# Side-Chain Chemistry at the Binding Site of a PqqD Family Protein

The target is a PqqD family protein from the Asgard group, and the site considered here poses a mixed chemical problem. Nonpolar side chains from its strands and helices lie among many arginines and lysines, with tyrosines and an aspartate nearby. A binder must bury greasy surface while also giving the positive charges suitable partners. The structures are modelled, and each effect on binding reported below is a computed interface score rather than an experimental result.

Target sequence: MDLDVRPIHSGQRVGLELSRRQIVLKNEEGDTKEVAPLVYVVWRKCNSENTVNDLIEYCVDRTRKSKEFISGIVFDILKDLKNTGFLEY

Starting binder, a minibinder and the first template: NEIKERQKAFQKLIKEIIEIMKKEGPEAVIKAFDKIKDPEEKDDFFNAVHLAYGKAPSKKLAKDFKETLKILFKEYQ

Predicted structure:
């Protein structure tokens, strides 16, 4: 994945599933998706202002994990959000 | 290094949120959130409150965090 790409999110935050510590998103097609809080913040930061590298560095700083480990996680997050209709890049 | 220092700062934020909730309750946590002007800092605080909820050491604190998250959810767009 190109680290200089600036993803753009779509959809809205519509709910909370506190029993599973998830935020509920809804896309323009009406599909819903539960996401962990870090995934939710990544999604919000996909506002055409942040590169993929910026998202990786943001996430690294909020974990106890290495950049290498987090890079893979962020790539998977971005791919999943795009494939389910919550992100474009 | 700088990454380690930033990681420590975020973990410290989680601990501080737990202490504020424990000593002062939900209204103080909400007030702390409302004072934040920087959008990135608001994102960090919101995430940290969720993590604090997951780490709450008692049923009372877990309940307080649950109620706090409901309020922050309505405020935080």
């Amino acid at each position: 994945m190109d680290l200089d790409v600036r993803p753009i999110h779509s959809g809205q935050r519509v709910g909370l599933e506190l029993s599973r510590r998830q935020i509920v998103l809804k896309n323009e097609e009406g599909d819903t998706k539960e996401v962990a809080p870090l995934v939710y913040v990544v999604w919000r930061k996909c506002n055409s202002e942040n590169t993929v590298n910026d998202l990786i560095e943001y996430c690294v700083d909020r974990t106890r994990k290495s950049k290498e480990f987090i890079s893979g996680i962020v790539f998977d997050i971005l791919k999943d959000l795009k494939n389910t209709g919550f992100l474009e890049y | 290094n700088e990454i380690k220092e930033r990681q420590k700062a975020f973990q410290k934020l989680i601990k501080e949120i737990i202490e504020i909730m424990k000593k002062e309750g939900p209204e103080a946590v909400i007030k702390a959130f409302d004072k934040i002007k920087d959008p990135e800092e608001k994102d960090d605080f919101f995430n940290a409150v969720h993590l604090a909820y997951g780490k709450a050491p008692s049923k009372k604190l877990a309940k307080d965090f649950k109620e706090t998250l409901k309020i922050l959810f309505k405020e935080y767009q």

On the target, Leu16, Leu18, Ile23, Pro37, Leu38 and Val41 supply nonpolar surface, while Arg13, Arg21, Arg44, Lys45, Arg62 and Arg64 supply positive charge. The binder meets them mainly with its helices 1, 3 and 4 and its C-terminal loop.

## 1. Tyr53→Phe/Leu69→Ile

The first variant alters two binder residues that face target Leu18: Tyr53 on helix 3, which also packs against Arg21, and Leu69 on helix 4. Both mutations are conservative, one removing a hydroxyl and the other moving a branch point.

The variant scores below the template, which stays unchanged. Its complex is not modelled confidently, so no new contacts can be read. The small change in side-chain shape may disturb the packing around Leu18, but the two mutations cannot be separated.

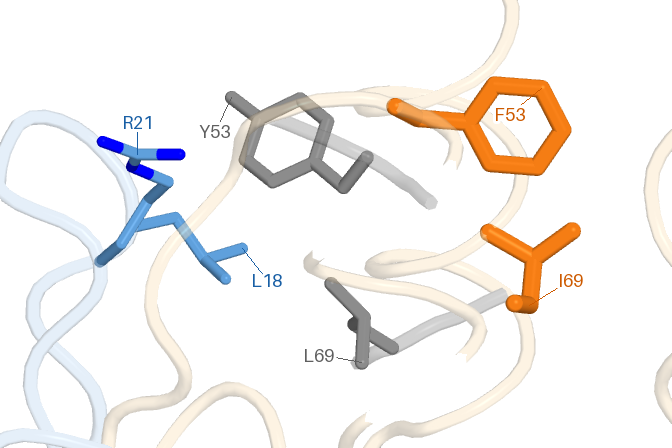
Close-up of Tyr53→Phe and Leu69→Ile laid onto the template's pose, with the old side chains gray, the new ones orange, and target Leu18 and Arg21 blue. Here and below, any dashes link polar atoms that lie close in one sampled model; some don't hold up in repeat predictions, and the text doesn't count them.

## 2. His50→Phe

His50 lies on helix 3 of the binder, where it touches only Pro37 of the target. The mutation replaces a polar ring with a nonpolar one.

The modelled interface improves greatly, and Phe50 enters the template. The new ring packs against Leu16, Leu18, Arg21, Ile23 and Pro37, although the salt bridge between binder Glu40 and target Arg62 is lost. Nonpolar aromatic surface probably suits this largely greasy patch better than histidine does.

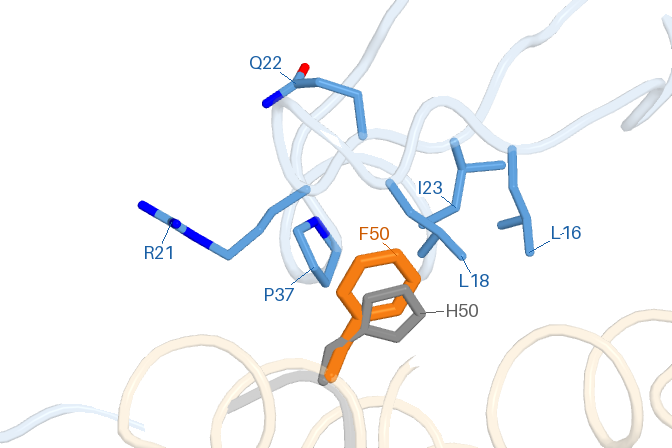
Close-up of His50→Phe with target residues Leu16, Leu18, Arg21, Ile23 and Pro37.

## 3. Asp44→Ser

Asp44, also on helix 3, hydrogen-bonds to target Tyr58 and forms a salt bridge with target Arg62. Serine is smaller and uncharged.

This variant scores far below the template and is not carried forward. Ser44 keeps a hydrogen bond to Arg62 but loses the one to Tyr58. The likely cost is the missing negative charge opposite an arginine.

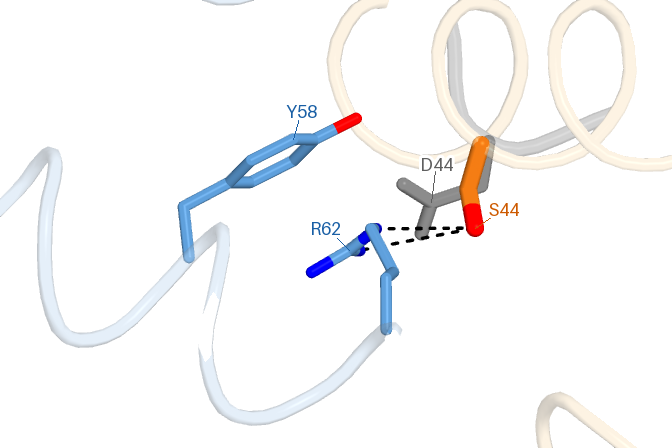
Close-up of Asp44→Ser with target residues Tyr58 and Arg62.

## 4. Gly54→Ala

Gly54 sits on helix 3 at the edge of the interface, only marginally in contact with target Arg21. The mutation adds a single methyl group.

The modelled interface deteriorates sharply, and glycine is retained. Ala54 has the same marginal contact with Arg21, so the contacts offer no explanation for so large a drop.

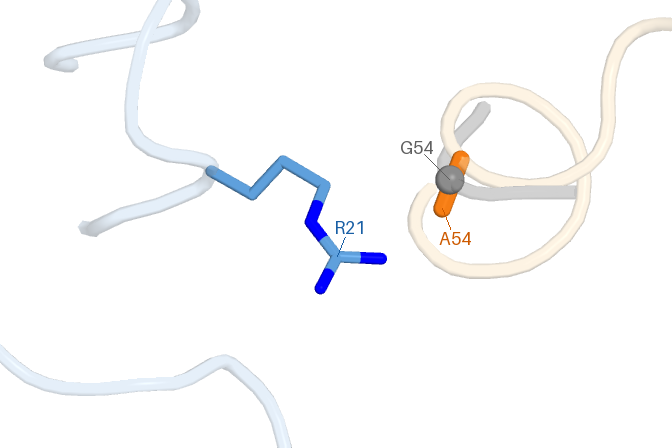
Close-up of Gly54→Ala with target residue Arg21.

## 5. Arg6→Lys/Asp44→Glu/Tyr76→Asn

Three binder positions change together. Arg6 on helix 1 packs against target Asp61 and pairs with its charge. Asp44 contacts Tyr58 and Arg62, as before. In the C-terminal loop, Tyr76 packs against target Tyr40 and Arg44, hydrogen-bonds to Arg44, and makes a backbone hydrogen bond to Arg13.

The variant falls far below the template, which stands. No confident arrangement of the complex emerges. Two of the mutations preserve charge, whereas Tyr76→Asn removes an aromatic ring; that loss may contribute, but the combination hides each share.

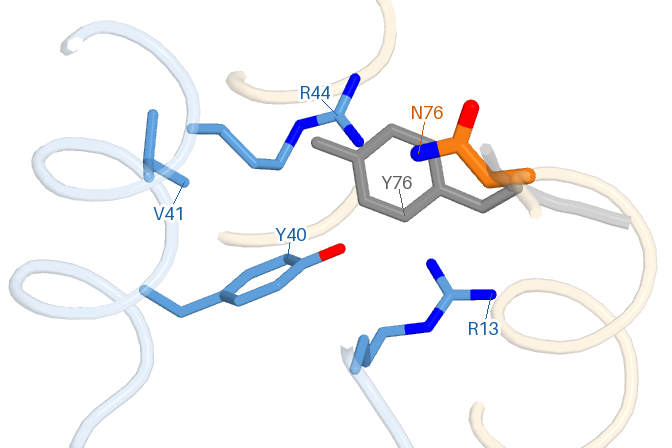
Close-up of Tyr76→Asn laid onto the template's pose, with target residues Arg13, Tyr40, Val41 and Arg44.

## 6. Met21→Gln/Gly54→Ala

Met21, on helix 1, has no steady contact with the target. Here it becomes glutamine, while Gly54, beside target Arg21, again becomes alanine.

Again the score lies far below that of the template, and neither mutation is kept. Gln21 remains out of contact, while Ala54 now packs against Arg21. That extra contact brings no predicted gain, and the contacts leave the result unexplained.

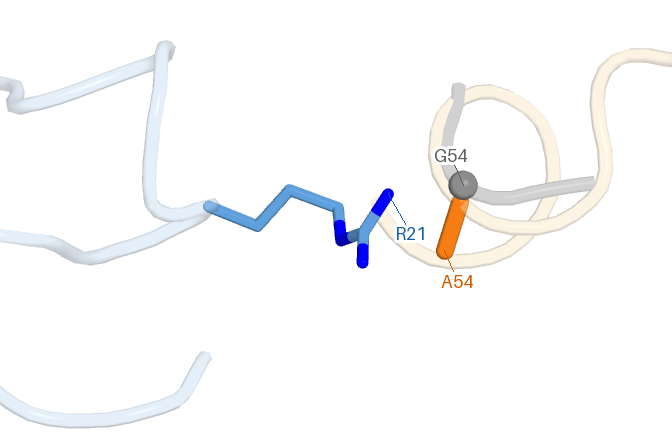
Close-up of Gly54→Ala with target residue Arg21.

## 7. Phe10→Asp/Asn47→Val/Phe73→Tyr

Phe10 on helix 1 packs against target Arg62. Asn47 on helix 3 lies at the margin of Pro37, Leu38 and Val41. Phe73 on helix 4 packs along Arg13, Val14, Gly15 and Leu16 and makes a backbone hydrogen bond to Arg13.

A large deterioration follows, and the template is unchanged. The complex cannot be placed with confidence. Adding polar groups at two phenylalanine positions may weaken nonpolar packing, though no single mutation can be blamed.

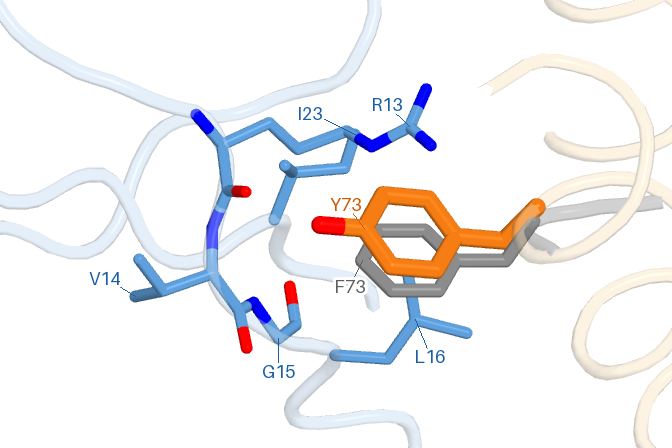
Close-up of Phe73→Tyr laid onto the template's pose, with target residues Arg13, Val14, Gly15, Leu16 and Ile23.

## 8. Phe50→Asp/Phe73→Trp

This variant changes two aromatic residues of the binder. Phe50 covers Leu16, Leu18, Arg21, Ile23 and Pro37, and Phe73 covers the neighbouring stretch from Arg13 to Leu16.

It scores far below the template, so both phenylalanines stay. The model again yields no dependable pose. A charged aspartate is a plausible mismatch for the nonpolar patch, but the effect of the larger tryptophan is not isolated.

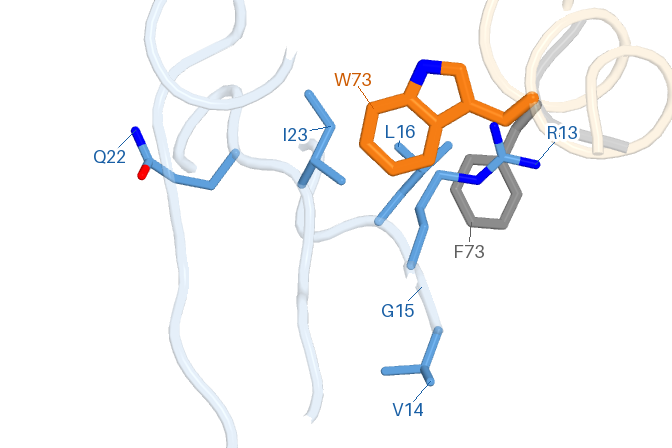
Close-up of Phe73→Trp laid onto the template's pose, with target residues Arg13, Val14, Gly15, Leu16 and Ile23.

## 9. Met21→Gln/Asn47→Leu/Gly54→Ala

Two familiar mutations, at non-contacting Met21 and at Gly54 near Arg21, are joined by a third. Asn47 only grazes target Pro37, Leu38 and Val41, and leucine replaces it.

This time the modelled interface improves, and all three mutations enter the template. Leu47 packs against Pro37, Leu38 and Arg62, while binder Asp43 loses its packing on Val41. Since the same variant without Asn47→Leu scores poorly, leucine appears to make the difference, probably by offering nonpolar surface to Pro37 and Leu38.

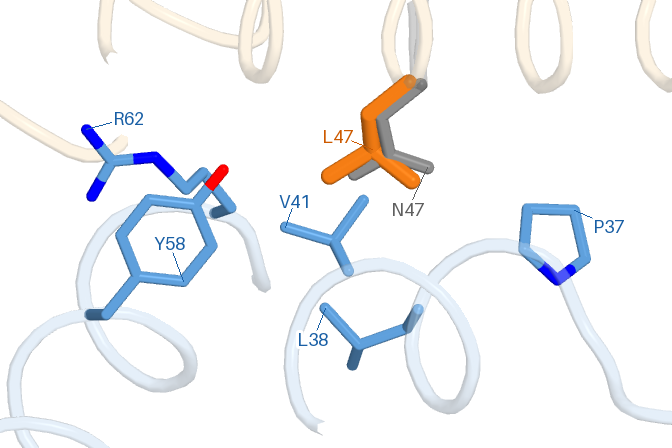
Close-up of Asn47→Leu with target residues Pro37, Leu38, Val41, Tyr58 and Arg62.

## 10. Asp44→Tyr/Phe73→Lys

Asp44 still bonds with Tyr58 and Arg62 of the target, and Phe73 still packs against Arg13, Gly15 and Leu16. The first mutation removes a negative charge; the second exchanges an aromatic ring for a positive charge.

The score drops far below the template's, and neither mutation is adopted. No reliable pose results. Both changes make the binder more positive beside target arginines, a likely source of repulsion, but their effects remain entangled.

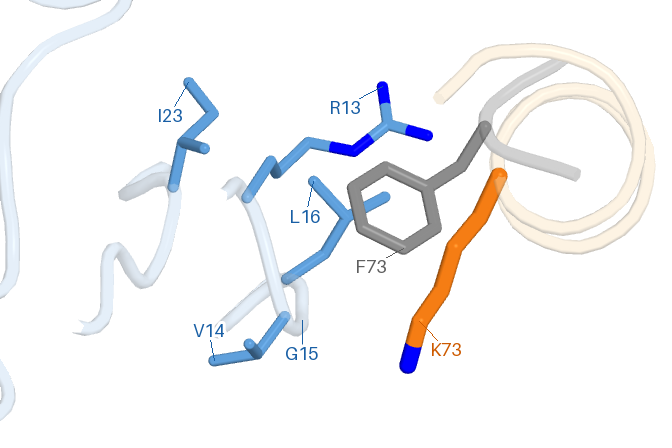
Close-up of Phe73→Lys with target residues Arg13, Val14, Gly15, Leu16 and Ile23.

## 11. Glu27→Lys

Glu27 lies on helix 2 of the binder and has no steady contact with the target. The mutation reverses its charge.

The score is essentially level with the template, which is left as it is. Lys27 also makes no steady contact, and its distance from the interface probably explains the indifference.

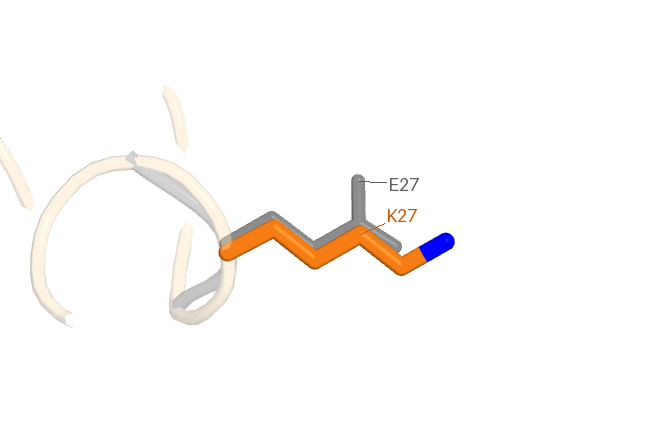
Close-up of Glu27→Lys, with no target residue close enough to be drawn.

## 12. Leu47→Trp

Leu47 packs against target Pro37, Leu38 and Arg62. Tryptophan is also largely nonpolar, but much bulkier.

The modelled interface deteriorates severely, and leucine remains. Trp47 reaches Leu38, Val41, Tyr58 and Arg62 but no longer Pro37. Elsewhere, Glu40 loses its salt bridge with Lys45, Tyr76 its packing on Tyr40, and Gln77 its backbone hydrogen bond to Arg44. The larger ring system is probably too big to fit without disturbing its neighbours.

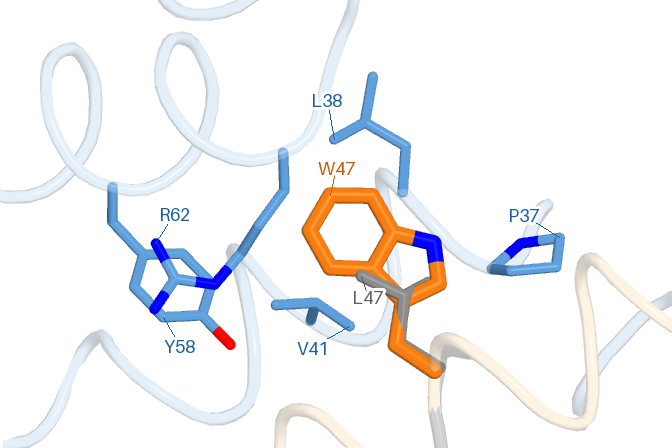
Close-up of Leu47→Trp with target residues Pro37, Leu38, Val41, Tyr58 and Arg62.

## 13. Lys55→Glu

Lys55 on helix 3 stands near target Arg64, a pairing of like charges. Glutamate reverses the binder's charge.

The variant nevertheless scores below the template, and lysine is retained. Glu55 gains no steady contact with the target, so the expected attraction to Arg64 does not appear. The contacts do not account for the loss itself.

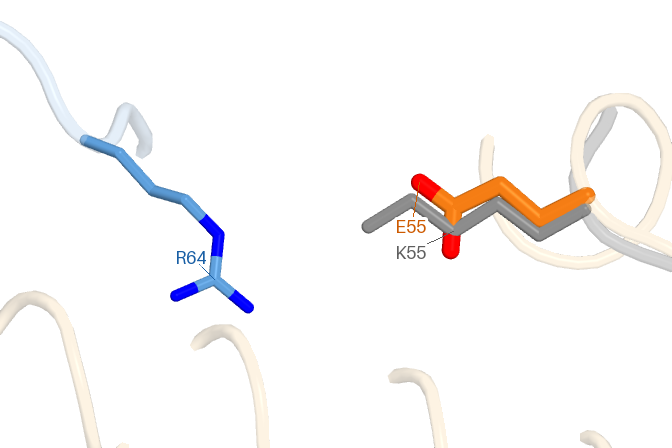
Close-up of Lys55→Glu with target residue Arg64.

## 14. Val49→Ala/Lys55→Arg

Val49, on helix 3, has no steady target contact; Lys55 remains close to Arg64. One mutation trims a side chain, and the other preserves positive charge.

Together they score above the template and are carried forward. Ala49 stays out of contact, and Arg55 still faces a like charge. Elsewhere, Glu40 packs on Tyr58 and regains its salt bridge with Arg62, and Asp43 packs on Val41. Against this, Phe50 loses contact with Leu18 and Arg21, and Tyr53 loses a hydrogen bond to the backbone of Leu18. The recovered charge pairing may help, but which mutation prompts it is unresolved.

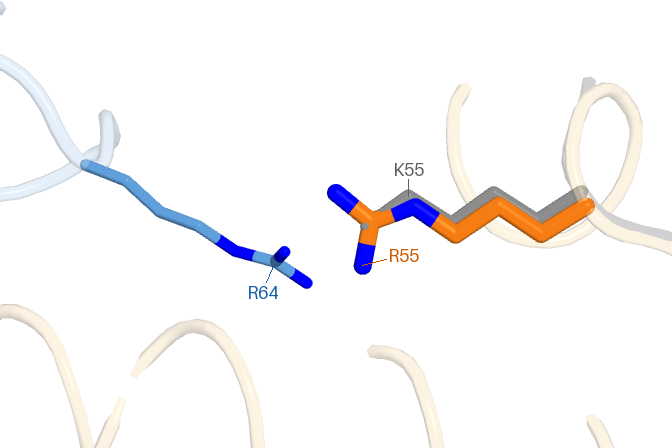
Close-up of Lys55→Arg with target residue Arg64.

## 15. Gln7→Leu/Glu40→Asp/Arg55→Lys

On helix 1, the Gln7 side chain hydrogen-bonds to the backbone of target Val60, Thr63 and Lys65 and packs on Asp61 and Thr63. Glu40 packs on Tyr58 and pairs with Arg62. Arg55 lies near Arg64.

The variant scores far below the template, and none of its mutations is kept. Leu7 packs on Arg62 and Thr63, Asp40 pairs with Lys45 instead, and Lys55 has no steady contact; Gln11 also loses its packing on Arg64. Leucine's inability to hydrogen-bond through its side chain is one likely cost within this joint result.

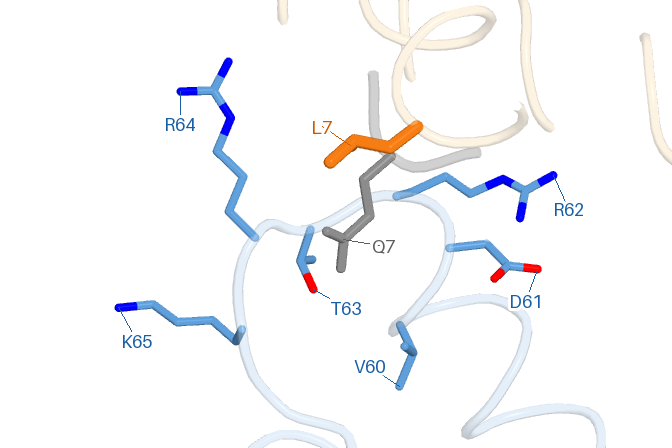
Close-up of Gln7→Leu with target residues Val60, Asp61, Arg62, Thr63, Arg64 and Lys65.

## 16. Gln7→Glu/Leu47→Asn

Gln7 and its hydrogen bonds to the loop backbone are tested again, this time alongside Leu47, which packs on target Pro37, Leu38 and Arg62.

A large deterioration results, and the template is retained. Glu7 packs on Thr63 and Arg64 and forms a salt bridge with Arg64, but loses the backbone hydrogen bonds. Asn47 hydrogen-bonds to Tyr58 and to the backbone of Leu38, and packs on Val41. The new polar contacts probably do not repay what is lost, though the two mutations are not separated.

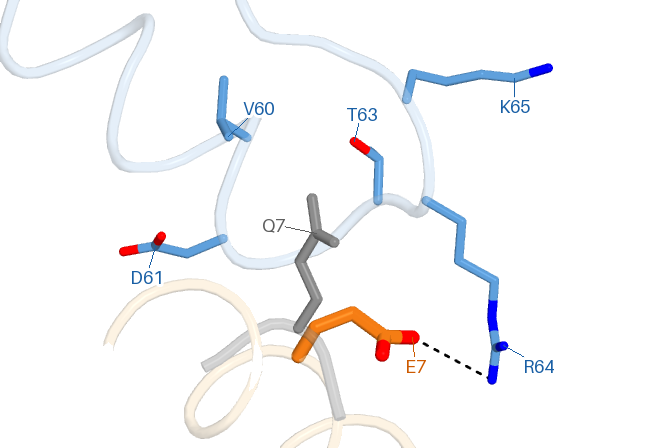
Close-up of Gln7→Glu with target residues Val60, Asp61, Thr63, Arg64 and Lys65.

## The resulting design

The best design is the template formed at Val49→Ala/Lys55→Arg. It carries His50→Phe, Met21→Gln, Asn47→Leu, Gly54→Ala, Val49→Ala and Lys55→Arg, and it scores far above the starting binder.

Final binder: NEIKERQKAFQKLIKEIIEIQKKEGPEAVIKAFDKIKDPEEKDDFFLAAFLAYARAPSKKLAKDFKETLKILFKEYQ

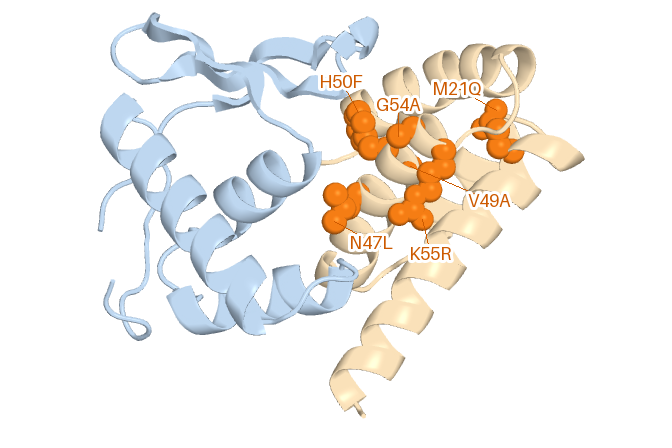
The whole final complex, with the target pale blue, the binder pale orange, and the side chains that differ from the start shown as orange spheres.

## What this target wants from a binder

The predictions favor a nonpolar centre on helix 3. Position 50 calls for phenylalanine against Leu16, Ile23 and Pro37; histidine scores lower, and aspartate fares badly in a joint variant. Position 47 favors leucine, large enough to cover Pro37 and Leu38, whereas tryptophan appears too bulky.

Around that centre, negative charge should meet the target's arginines. Aspartate at position 44 is the clearest case, since serine alone is costly; glutamate and tyrosine also fail there, but only in combinations. Glutamate at 40 and aspartate at 43 make similar pairings in the final model.

At the edges, the predictions support keeping Gln7 for the loop backbone and Phe73 for the strand near Arg13, although every replacement at these positions is tested alongside others. Tyr53 and Leu69 also merit caution, having been changed only together.

Matching charges on paper is not enough: glutamate at 55 does not engage Arg64. Context matters too, because alanine at 54 scores poorly beside Asn47 yet is accepted with Leu47. What to avoid, then, is charge in the greasy centre, excess bulk at 47, and the loss of negative charge opposite Arg62.